# Shaping a minibinder against YoeB

The starting design was a 63-residue minibinder with three helices, resting against a putative YoeB mRNA interferase from Cytophagales.

Target sequence: MKSQRSVKRDITFSLKALGDLQSWMTENPKIAQKIAEFAEECARTPFDGKGKPEPLKHGIYKTYWSRRLETGHRFIYKVDDSAVYIASCKGHYDDK

Starting binder: SVLAELLRILIESKNPEEMYRAIEKLYRRAYRDRENYSEELKRLEEASKNMLKGLEKYIKAHQ

Computed backbone of the complex, before any changes:
């Protein structure tokens, strides 16, 4: 495991994910807060932490990761050495 | 960055009213300086405006 304690990844939101975040501000700001917490945690420890992080194996998000955000909703992201790229933070994604 | 500040506001706010005030301050700074922004930062400024609208609706519904 090589996480460098002095370097934190940047965080980016796709247009969809930014819209999802905006939508949560109307529906339930606590979920928007949780999304921000997940984003910050992913920047430090992308593959371990809250929400049961798991890799996705199928569909348009193949090779992305998922954390459980709320019943029926997932936080979907990918990561490289430079950044966390948040693809979606509202709605269900069936990787089964 | 504006995104990093927004995320910090979301994490640190204790209630929707505090969140609204903090995002409003961020939005006013971003709006004032918008002519110097990249396309990404312009999107974040607009997102902040929309978040304030949504949060206002939420607060009114729970008064």
């Amino acid at each position: 495991m090589k996480s460098q304690r002095s370097v934190k990844r940047d965080i980016t939101f796709s247009l969809k994910a930014l819209g999802d975040l905006q939508s949560w501000m109307t529906e339930n700001p606590k979920i928007a807060q949780k999304i921000a917490e997940f984003a910050e945690e992913c920047a430090r420890t992308p593959f371990d932490g809250k929400g049961k992080p798991e890799p996705l194996k199928h569909g348009i998000y193949k090779t992305y990761w998922s954390r459980r955000l709320e019943t029926g909703h997932r936080f979907i992201y990918k990561v490289d050495d430079s950044a966390v790229y948040i693809a979606s933070c509202k709605g269900h994604y069936d990787d089964k | 960055s504006v995104l990093a500040e927004l995320l910090r506001i979301l994490i640190e706010s204790k209630n929707p009213e505090e969140m609204y005030r903090a995002i409003e301050k961020l939005y006013r700074r971003a709006y004032r300086d918008r002519e110097n922004y990249s396309e990404e930062l312009k999107r974040l400024e607009e997102a902040s405006k929309n978040m304030l609208k949504g949060l206002e609706k939420y607060i009114k519904a729970h008064q």

The binder's first helix laid L3, L7, L10 and I11 across a surface running from target I11 and F13 to Q33, A36 and E40. Its second helix contributed M19, and its third followed the target from L15 to P29. Every structure and every change in binding you will meet here was computed, not measured.

## M19V + R43V + L55M + Y58F

When M19V + R43V + L55M + Y58F went into the binder, predicted affinity fell sharply. Binder M19, L55 and Y58 had gathered around target P29, while R43 lay against target L15. The variant had no reliable placement, so no single substitution could be blamed, and the starting design remained the incumbent, the best so far.

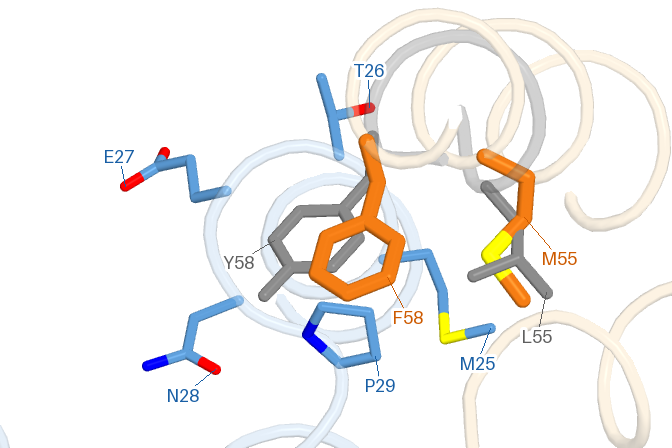
Y58F and L55M overlaid on the earlier pose near target M25 to P29, with old side chains gray, new ones orange and target residues blue. Here and below, any dashes link polar atoms that lie close in one sampled model; a bond that most other predictions lack is treated as absent in the text.

## L3Y + S13A

L3Y + S13A was evaluated for its effect on binding, and the prediction was favorable. The tyrosine kept leucine's contact with target F13 and traded target I11 for T12, while binder S1 gained a hydrogen bond to the backbone of target I11. Alanine preserved the backbone hydrogen bond to target Q33, which needed no serine hydroxyl. The pair shared the credit and became the incumbent.

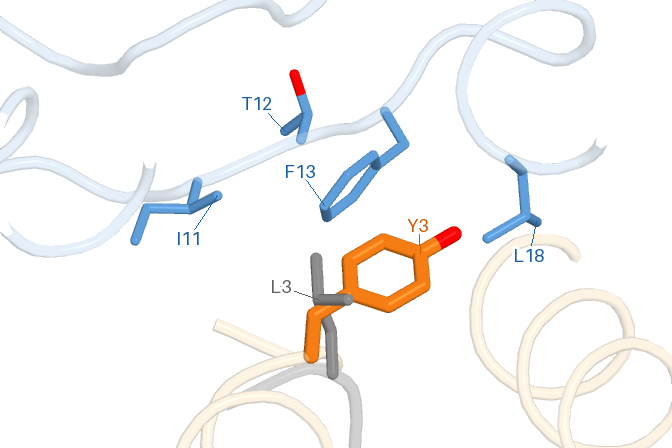
L3Y beside target I11, T12, F13 and L18.

## I11A

According to the prediction, the I11A variant bound less well than the incumbent. The backbone still bonded to target Q33, but alanine's methyl no longer reached target A36, E37 and E40. Even glutamates offer carbon stems to pack against, and losing that cover probably outweighed the new contacts from binder L7 and R8 to target E40. Isoleucine stayed.

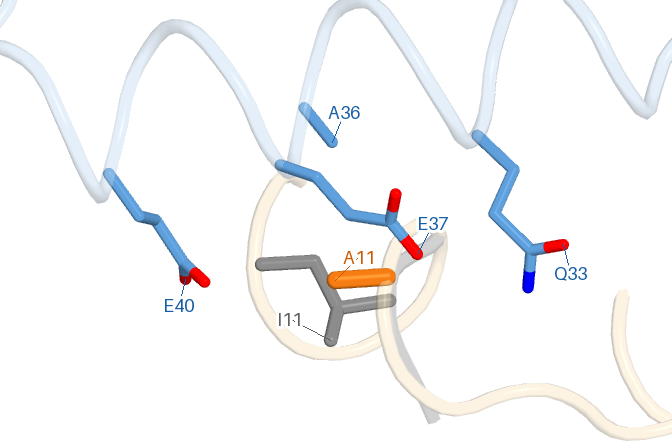
I11A facing target Q33, A36, E37 and E40.

## A30V

With the incumbent as the baseline, A30V left predicted affinity about level. Neither side chain at this second-helix position made steady contact with the target, so the extra bulk had nothing to grip. It was not kept.

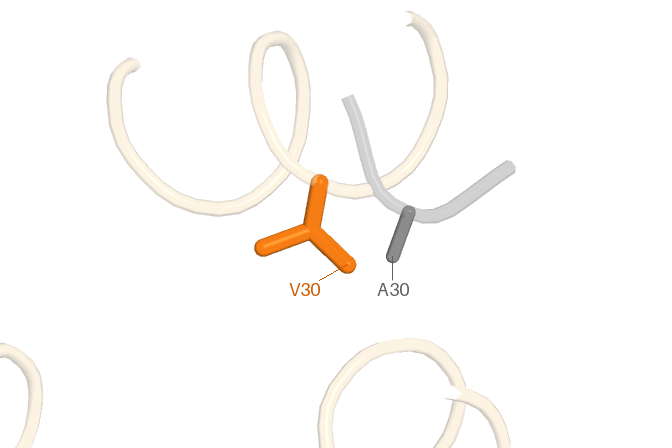
A30V, with no target residue near enough to draw.

## L7I

When L7I was introduced, predicted affinity held. Isoleucine still met target F13 and A36, though it lost target I11, and small gains and losses appeared elsewhere. This hydrophobic patch seemed to accept either isomer, and leucine remained.

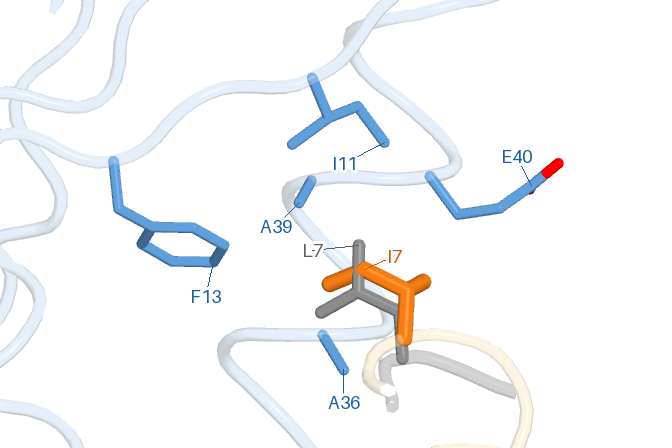
L7I among target I11, F13, A36, A39 and E40.

## E45I

The computed verdict on E45I was favorable. Yet this third-helix position had no steady target contact before or after, and the only addition was binder Y3 reaching target L18. Removing a charge may have acted indirectly, but the contacts did not really explain the gain. E45I joined the incumbent.

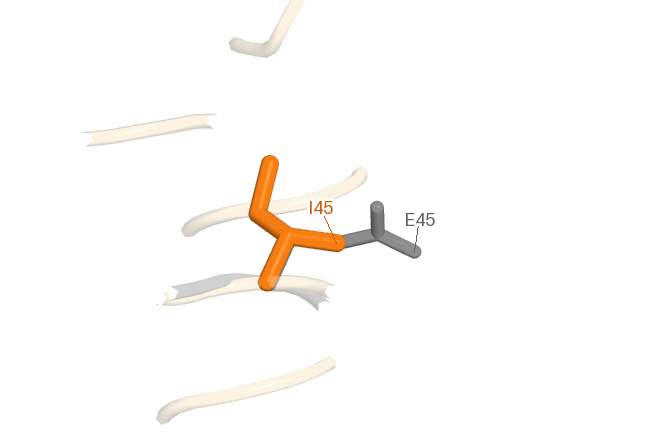
E45I, with no target residue close enough to show.

## Y3L + L10I + E35G + Y58W

The Y3L + L10I + E35G + Y58W variant was predicted to bind better than the incumbent. Back as leucine, binder position 3 returned to target I11 and F13. Isoleucine 10 gave up target L21 but added packing against Q33, and tryptophan laid its broad ring along target E27, N28 and P29. Glycine 35 sat in a loop, out of steady contact.

Elsewhere, binder R8 formed a salt bridge with target E40, and binder K57 met target T26. All four substitutions were carried forward, though their separate contributions were unknown.

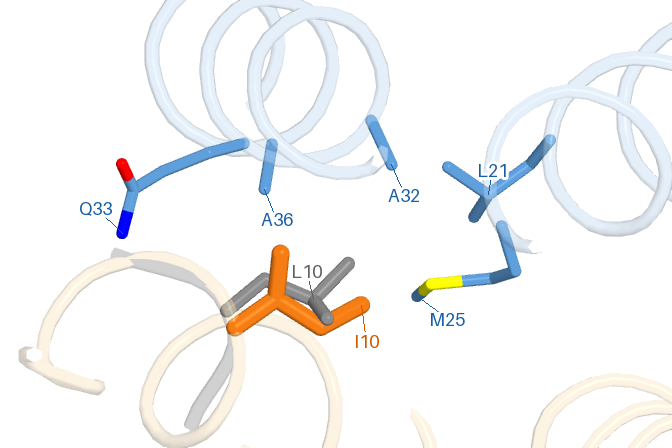
L10I near target L21, M25, A32, Q33 and A36.

## M51Q

Against that new baseline, M51Q lowered predicted affinity drastically. Methionine had reached from the third helix to target L21, Q22 and M25, whereas glutamine retained only Q22. Binder M19 also lost target M25, and binder I11 lost its bond to target Q33. The side chains are similar in length, so the likely problem was a polar amide in a greasy spot. Methionine stayed.

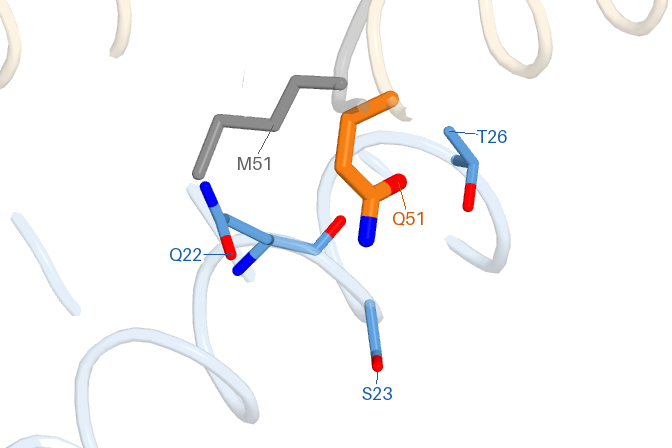
M51Q near target Q22, S23 and T26, with the old binder overlaid on the new pose.

## R43H

With R43H in the binder, predicted affinity stayed about the same. Histidine rested on target L15 as arginine had, suggesting that this contact needed some surface more than a full positive charge. Binder N50 lost its hydrogen bond to target Q22 at no evident cost. The incumbent stood.

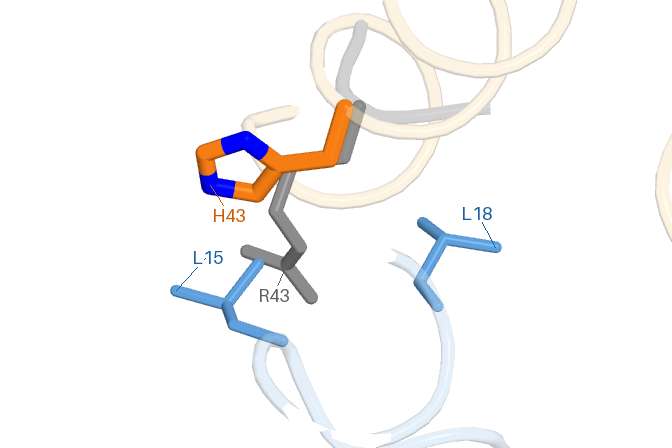
R43H beside target L15 and L18.

## I11R + I23Y + A47Y + G54H

The prediction for I11R + I23Y + A47Y + G54H was strongly unfavorable. Binder A47 had sat against target L18 and Q22, and I23 and G54 had only grazed target M25. Larger side chains may have crowded that region, while arginine displaced the isoleucine covering target A36. With no trustworthy pose, those explanations remained guesses, and the set was discarded.

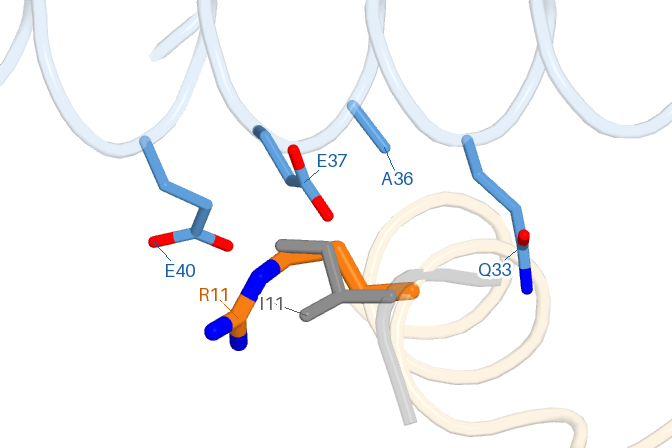
I11R near target Q33, A36, E37 and E40.

## L7M + I11E + L55R + K57R

According to the prediction, L7M + I11E + L55R + K57R bound far worse than the incumbent. Again no dependable pose emerged. A glutamate at binder position 11 would have faced target E37 and E40, and arginine 55 replaced a leucine nestled against target M25 and P29. Either charge could have been costly, but neither was tested alone. Nothing was kept.

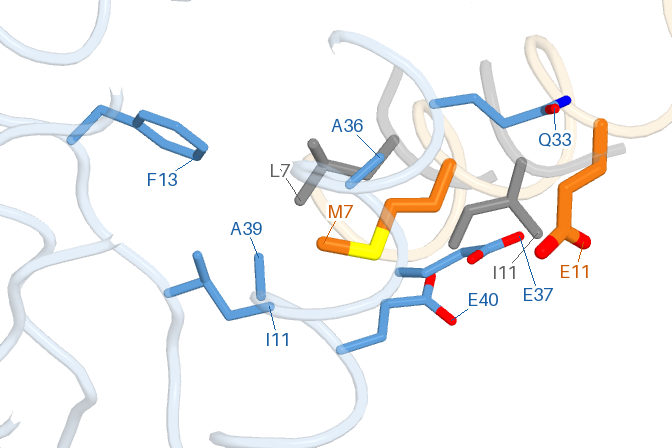
L7M and I11E overlaid on the earlier pose, near target I11, F13, A36, E37 and E40.

## A13E + A47W

Relative to the incumbent, A13E + A47W cut predicted affinity steeply. Glutamate kept the backbone bond to target Q33. Tryptophan, for all its size, met target L18 but lost Q22, and binder R8's salt bridge disappeared. Perhaps the ring wedged the partners apart, although the added charge could also have mattered. Both alanines stayed.

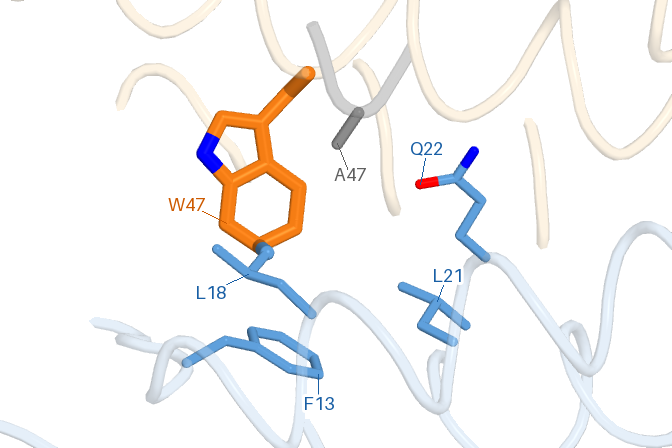
A47W among target F13, L18, L21 and Q22.

## L3F + I10L + I11T + I23L

When L3F + I10L + I11T + I23L went in, predicted affinity fell. Phenylalanine left target I11 and F13 for L18, leucine 10 lost target M25, and position 23 still only brushed the target. Threonine hydrogen-bonded to target E40, but binder R8's salt bridge there vanished. The new polar contacts apparently did not repay those losses, and the incumbent remained.

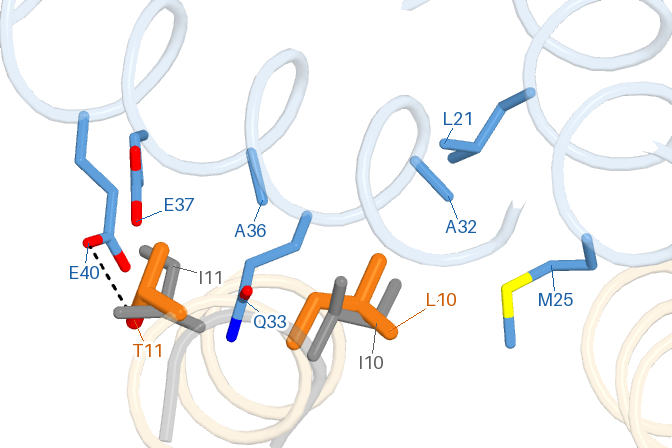
I10L and I11T along target L21, M25, Q33, A36, E37 and E40.

## I11N + M51L + G54N + W58I

I11N + M51L + G54N + W58I was evaluated next, and the computed result was very unfavorable. The design could not be placed with confidence. It had made binder position 11 polar, reshaped the side chain against target L21 and M25, enlarged a glycine near the target and removed the ring beside target P29. Any of these might have contributed, and all were dropped.

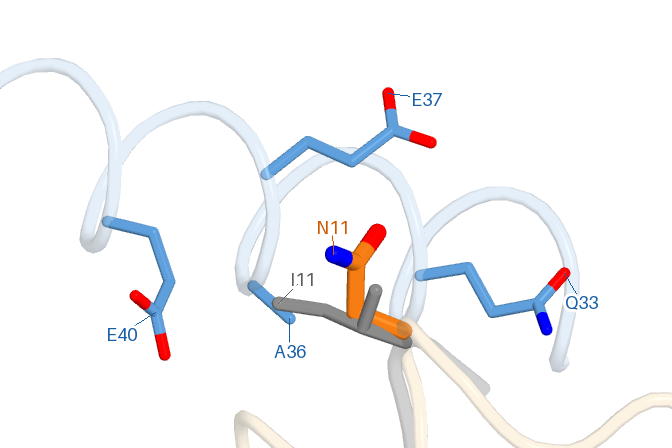
I11N opposite target Q33, A36, E37 and E40.

## R8K + I11M + A47R + L55F

The R8K + I11M + A47R + L55F variant was predicted to bind much worse than the incumbent. Methionine kept the packing on target A36, E37 and E40, but lysine, despite its charge, did not sustain the salt bridge. Arginine 47 only skimmed the target, neighboring binder N50 lost target Q22, and phenylalanine lost target M25. The damage seemed widely spread, and the set was rejected.

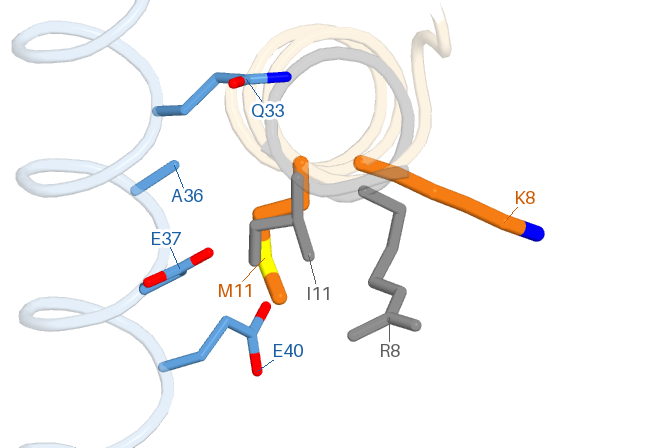
I11M and R8K near target Q33, A36, E37 and E40.

## R8N + A47N

With the incumbent as the baseline, R8N + A47N lowered predicted affinity. Short, neutral asparagine could not replace arginine's salt bridge to target E40. At binder position 47, asparagine kept target L18 but lost Q22, and N50's hydrogen bond went too. Either substitution could have been responsible, and neither was retained.

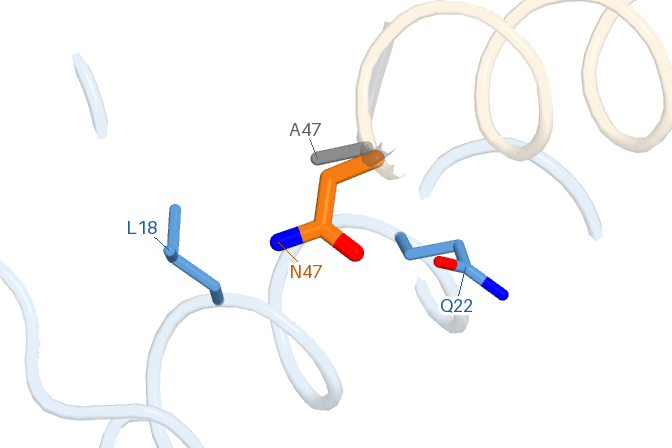
A47N beside target L18 and Q22.

## What this target wanted

The best design overall came from Y3L + L10I + E35G + Y58W. It differed from the start by L10I + S13A + E35G + E45I + Y58W, and its predicted binding was far better, with a confidently modelled interface.

Final binder: SVLAELLRIIIEAKNPEEMYRAIEKLYRRAYRDRGNYSEELKRLIEASKNMLKGLEKWIKAHQ

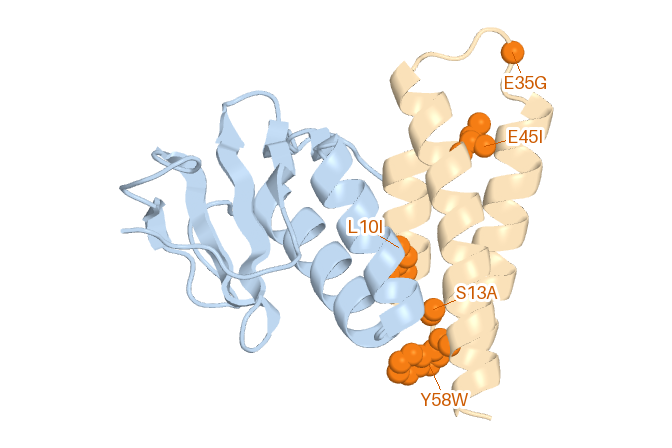
The final complex, with the target pale blue, the binder pale orange and side chains changed from the start as orange spheres.

So what did the predictions favor? Above all, they favored well-fitted hydrophobic side chains. The clearest cases, each tested alone, were binder M51 against target L21 and M25, and binder I11 across target A36, E37 and E40. Around them, the best design had aliphatic residues at 3 and 7 against target F13, I10, M19 and L55 around target M25, and a large aromatic at 58 beside target P29. Backbone hydrogen bonds held target Q33, and binder R8 paired with target E40, though its value was never isolated.

The predictions argued against making binder position 51 polar or trimming position 11 to alanine. More tentatively, since the evidence came from combinations, they disfavored polar or charged residues at 11, replacing R8 or L55, and anything larger than alanine at 47, where the binder lay close against target L18 and Q22.